Side-chain replacements in a nanobody designed against a DUF1310 family protein

The target is a DUF1310 family protein from Streptococcus cuniculi, with the sequence: MCIIGALAGCGMNKENLTKEQQDRIVDEIIQNYTISSIQFTSFTKDRNTGSYYLKFTINDDEKLQTGLVFSHIEELDDVAYNIGLSPVENFAMLERKKGDMVQEKIDIRITYLGD

The starting nanobody, numbered sequentially along its chain, is: QVQLQESGGGLVQAGGSLRLSCATSTHLSSLWAVAWFRQAPGKEREFVAVLRIYTDNTDYANSVKNRFTISRDNAKNTVYLQMNSLKPEDTAVYYCAARTRDGPPLIGLSAYNWGQGTQVTVSS

All structures and binding effects described here are computational predictions that only experiment could confirm.

Introducing D56E into CDR2 of the starting nanobody gives no shift in predicted binding. D56 only grazes target K98, whereas the longer glutamate forms a salt bridge with it, apparently to little advantage. The starting design remains the template, the best design so far and the basis of the next mutant.

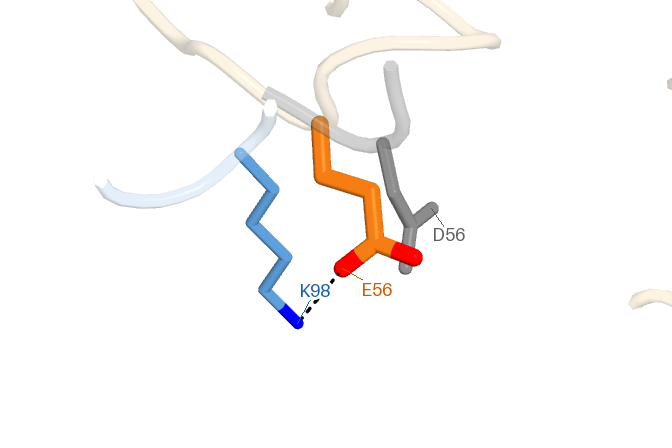
D56E beside target K98, with the old side chain in gray, the new one in orange and the target in blue. Each close-up shows one of several predicted models, with close polar atoms joined by dashes; the description keeps to bonds found in a majority of the models.

The effect of I107M on modelled binding is neutral. In CDR3, I107 lies against target L68, F70, L76 and I83 and forms a backbone hydrogen bond with V69. Methionine keeps this arrangement but trades I83 for V79, suggesting that the hydrophobic patch accepts more than one shape. The template stands.

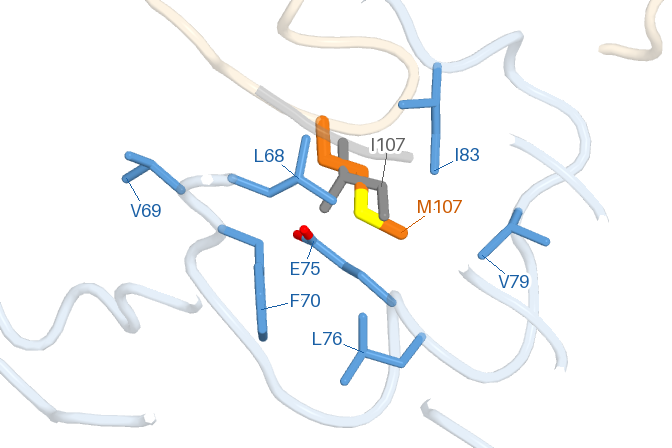
I107M among target L68, F70, L76, V79 and I83.

The CDR3 mutant I107T/L109R shows no predicted change from the template and is set aside. The smaller threonine keeps only target F70 and the V69 backbone bond. R109 preserves leucine's contact with target Y81 and adds a salt bridge to D78, which may offset the lost packing.

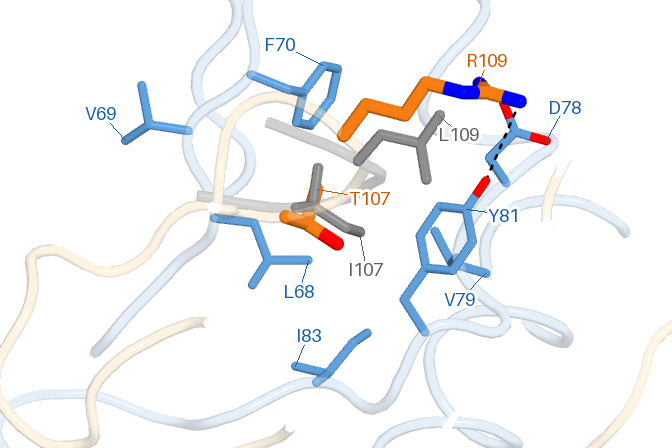
I107T and L109R with target V69, F70, D78 and Y81.

Combining A33R in CDR1 with L109V and S110G in CDR3 brings a decline in predicted binding, and the template is retained. Originally, L109 rests on target Y81, while A33 and S110 skim target N82 and E75, respectively. The mutant cannot be placed reliably on the target, so its contacts offer no explanation.

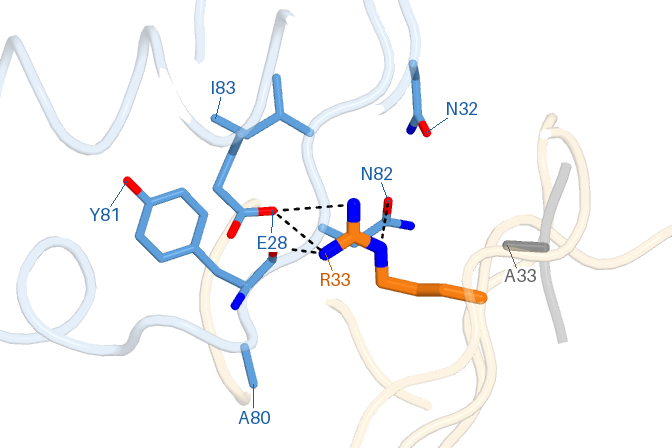
A33R near target N32, Y81 and N82.

The computed effect of R52Q with T55Y, both in CDR2, is neutral. Glutamine gives up arginine's hydrogen bonds to target N32 and N82, and binder W32 loses some packing. Tyrosine, reaching further than the loosely engaged threonine, hydrogen-bonds to the backbone of target N32 and R96. Gains and losses may cancel, and neither replacement is kept.

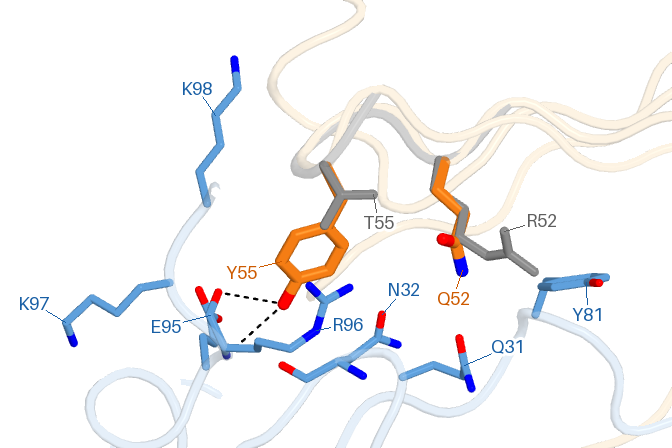
R52Q and T55Y near target Q31, N32 and R96, with the old binder overlaid on the new pose.

G108R, in CDR3, is predicted to bind about as well as the template and is not adopted. Glycine scarcely reaches target Y81, whereas arginine contacts V69 and hydrogen-bonds to S71. The nanobody shifts, however: its P105 exchanges a backbone bond with target V69 for a bond to T66, and its I107 leaves target F70.

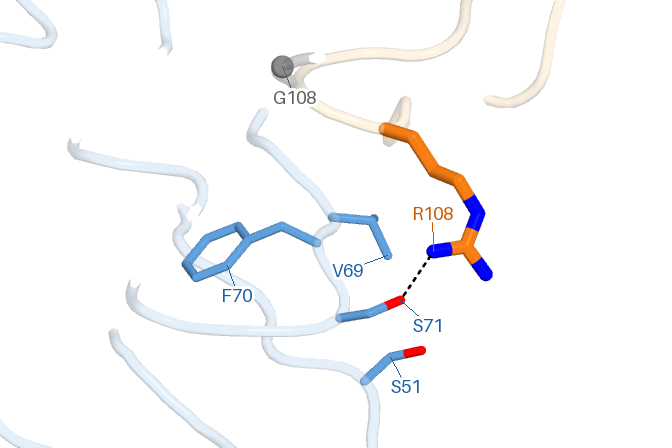
G108R near target V69 and S71, with the old binder overlaid on the new pose.

Introducing Y54R and N57Y into CDR2 yields an improvement in predicted binding. Y57 hydrogen-bonds to target Q31, where asparagine only brushed R96, K97 and K98. R54 makes less contact with target E95 than tyrosine did, although its charge should suit that acidic neighbour. This mutant becomes the template.

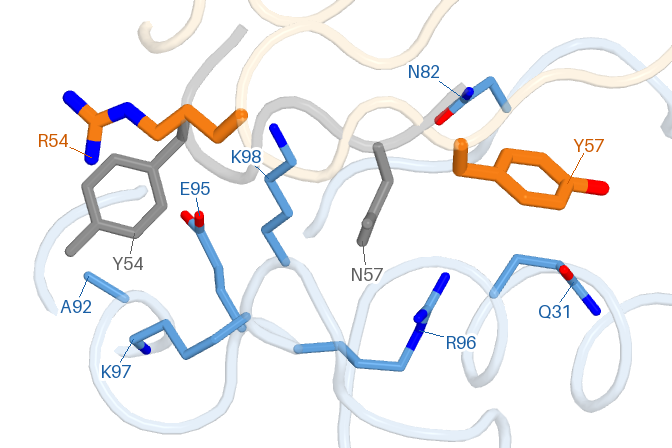
Y54R and N57Y with target Q31, E95, R96 and K98.

On this template, the modelled effect of G108R is detrimental. The pose shifts and binder P105 again trades target V69 for T66, but now the arginine makes only glancing contacts, with target S51, V69 and S71. Both mutants suggest that bulk here displaces CDR3, and the glycine stays.

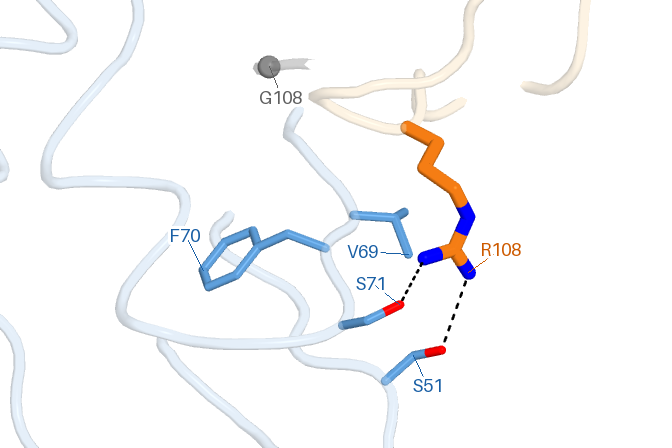
G108R near target S51, V69 and S71, with the old binder overlaid on the new pose.

The reversion Y57N is a predicted improvement on the template and takes its place. The hydrogen bond to target Q31 disappears and binder R52 loses polar contacts, but binder W32 and R99 gain bonds to the backbone of target I83 and Y81, respectively. Y54R is now the only difference from the start, so it accounts for the net gain, although its own faint contact does not show why.

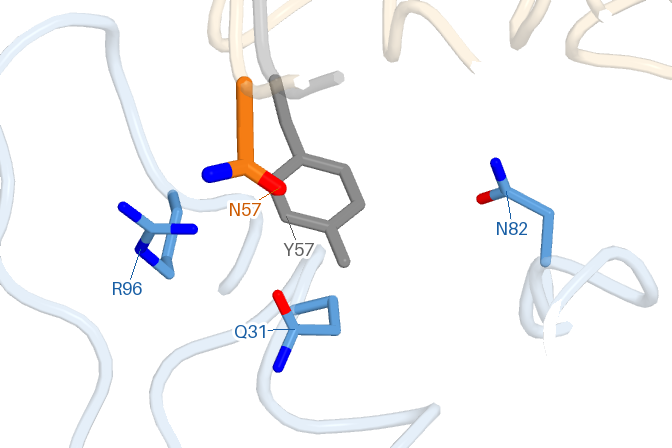
Y57N near target Q31, N82 and R96.

Making D56R, G103I and I107T together produces a steep decline in predicted binding. R56 turns a salt bridge with target K98 into a close pairing of positive charges. I103, in CDR3, touches target S86 as lightly as glycine did, and T107 loses target L76, Y81 and the V69 backbone bond. Since I107T was tolerated alongside L109R, repulsion is a plausible contributor, but no replacement is isolated. The template is unchanged.

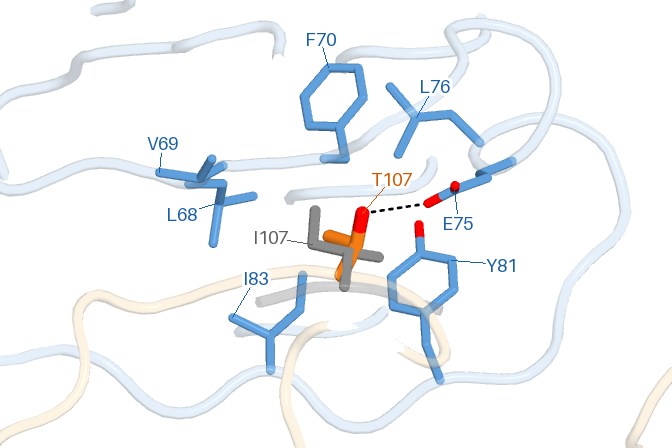
I107T among target L68, V69, F70, L76 and Y81.

The predicted effect of A33S with Y112N is strongly detrimental, and both are discarded. Serine hydrogen-bonds to target N82, which alanine simply lay against. In CDR3, the shorter N112 loses tyrosine's bond to the backbone of target A80 and finds no lasting partner. Binder W32 also loses its bond to target I83, so the new polar contact seems poor compensation.

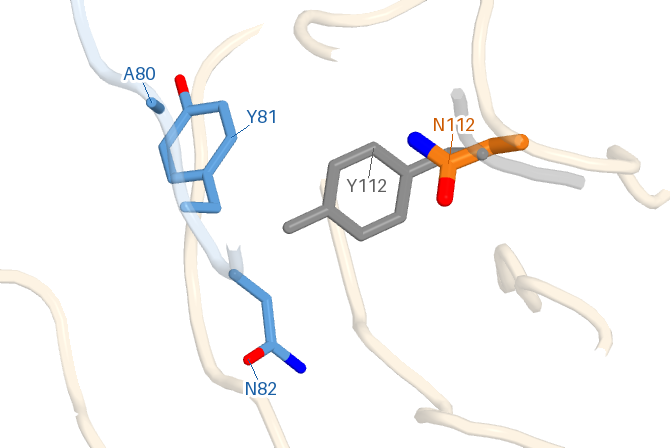
Y112N beside target A80, Y81 and N82.

The CDR3 mutant R101S/L106Y/Y112I is a large predicted regression from the template, which is kept. Serine cannot reproduce arginine's salt bridge to target E95 and hardly reaches V88. Y106 spreads from target V69 onto K55, T66 and G67, while I112 exchanges the A80 bond for contact with target Y81 and N82. The pose shifts, and the added packing apparently cannot make up for the lost polar anchors.

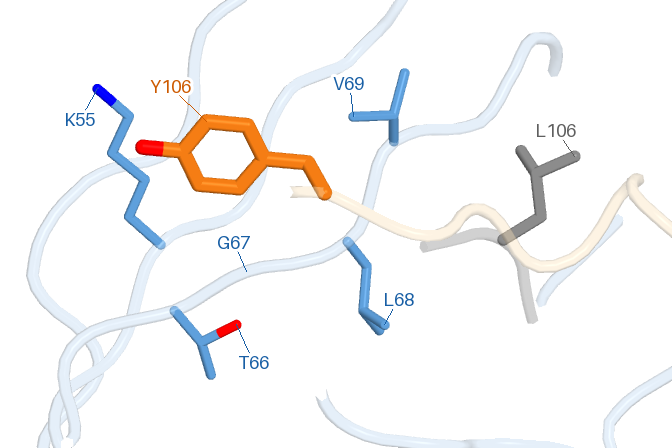
L106Y near target K55, T66, G67 and V69, with the old binder overlaid on the new pose.

Introducing W32F, A33V and L109S gives a large improvement in predicted binding. In CDR1, phenylalanine keeps tryptophan's contacts with target N32, Y33 and G84 and lies against I83, although it loses the I83 hydrogen bond and the E95 contact. V33 offers target N82 a larger nonpolar surface than alanine. Where leucine only skirted the acidic target residues E75 and D78, S109 hydrogen-bonds to D78 through both backbone and side chain. Binder R52 also gains bonds to target Q31 and N32. The credit cannot be divided, and all three replacements enter the template.

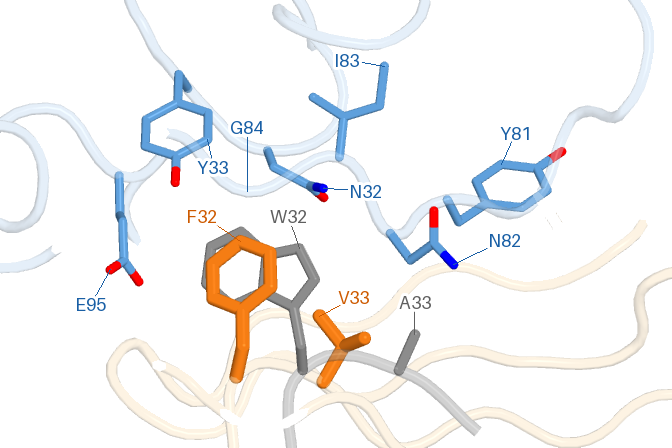
W32F and A33V with target N32, Y33, N82, I83 and G84.

The effect of R99T, in CDR3, on computed binding is neutral. Threonine still contacts target N82 but loses arginine's bond to its backbone, while binder P105 gains contact with target L68. That bond appears dispensable, though the template keeps R99.

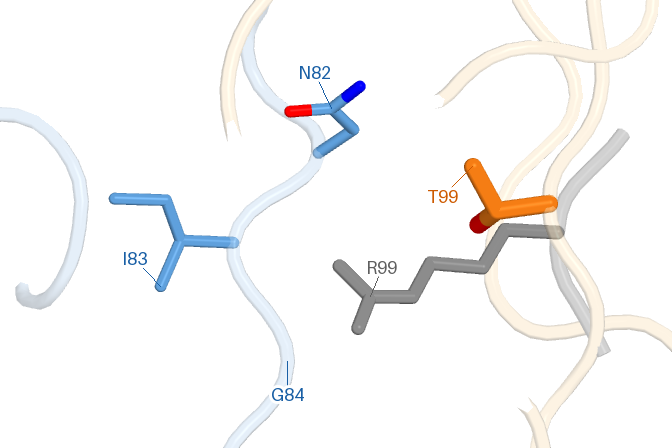
R99T beside target N82, I83 and G84.

F32L is a regression from the template in predicted binding and is dropped. Phenylalanine covers target N32, Y33, I83 and G84, but leucine reaches only N32, and binder R52 loses its bonds to target Q31 and N32. Since tryptophan also spans this surface, a broad aromatic ring probably matters more than hydrophobicity alone.

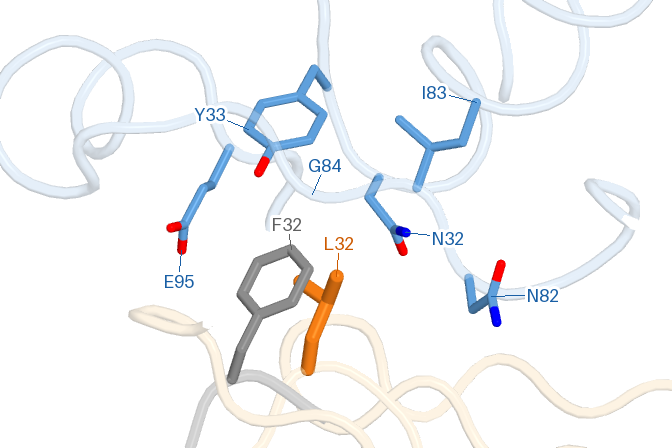
F32L among target N32, Y33, I83 and G84.

Combining N57S, L106D and S109W leads to a sharp decline in predicted binding. S57 forfeits the bonds that asparagine makes in this template to the backbone of target R96 and K97. D106 puts a charge beside nonpolar target V69 and largely loses leucine's contact with it, while W109 gives up both bonds to target D78. Any of these losses could contribute, and the template stands.

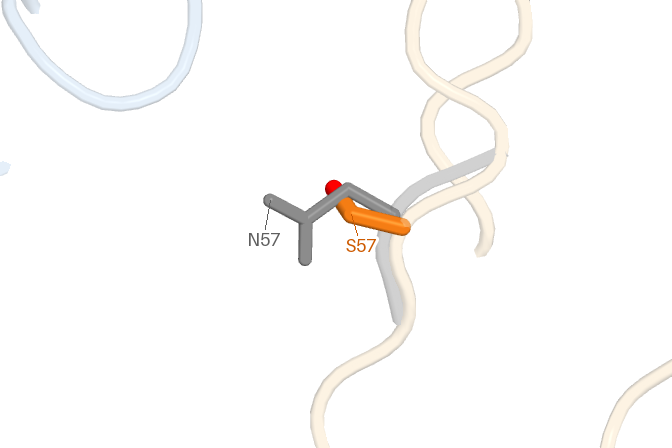
N57S, with the old binder overlaid on the new pose and no target residue close enough to be drawn.

The best design therefore carries W32F, A33V, Y54R and L109S. It has a confidently modelled interface and is predicted to bind far better than the starting nanobody. Its sequence is: QVQLQESGGGLVQAGGSLRLSCATSTHLSSLFVVAWFRQAPGKEREFVAVLRIRTDNTDYANSVKNRFTISRDNAKNTVYLQMNSLKPEDTAVYYCAARTRDGPPLIGSSAYNWGQGTQVTVSS

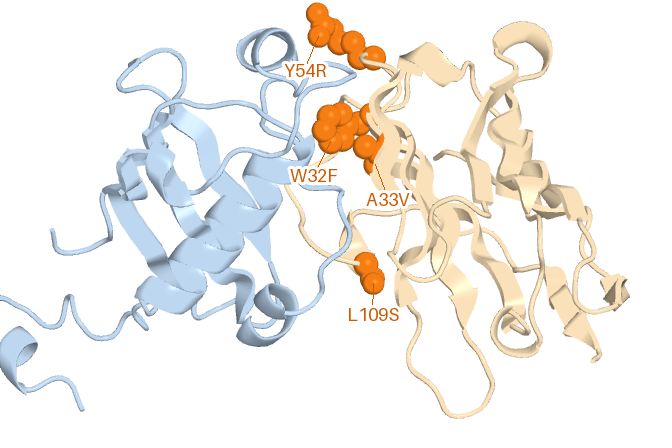
The final complex, with the target in pale blue, the binder in pale orange and the side chains that differ from the start as orange spheres.

Against this target, the predictions favor an aromatic residue at binder position 32, covering target N32, Y33, I83 and G84, and a small nonpolar residue at 33, against target N82. In CDR2, they favor arginine at 54 near target A92 and E95, an acid at 56 facing target K98, and asparagine at 57 for the backbone of target R96 and K97. In CDR3, they favor hydrophobic residues at 106 and 107 for the patch around target L68, V69 and F70, glycine at 108, and serine at 109 for target D78. R101 and Y112, which engage target E95 and A80, appear worth keeping, while position 99 is more permissive. Leucine at 32 and arginine at 108 are best avoided. So, less certainly because they occur only in combinations, are a positive charge at 56, arginine or serine at 33, an acid at 106, tryptophan at 109, and smaller residues at 101 and 112.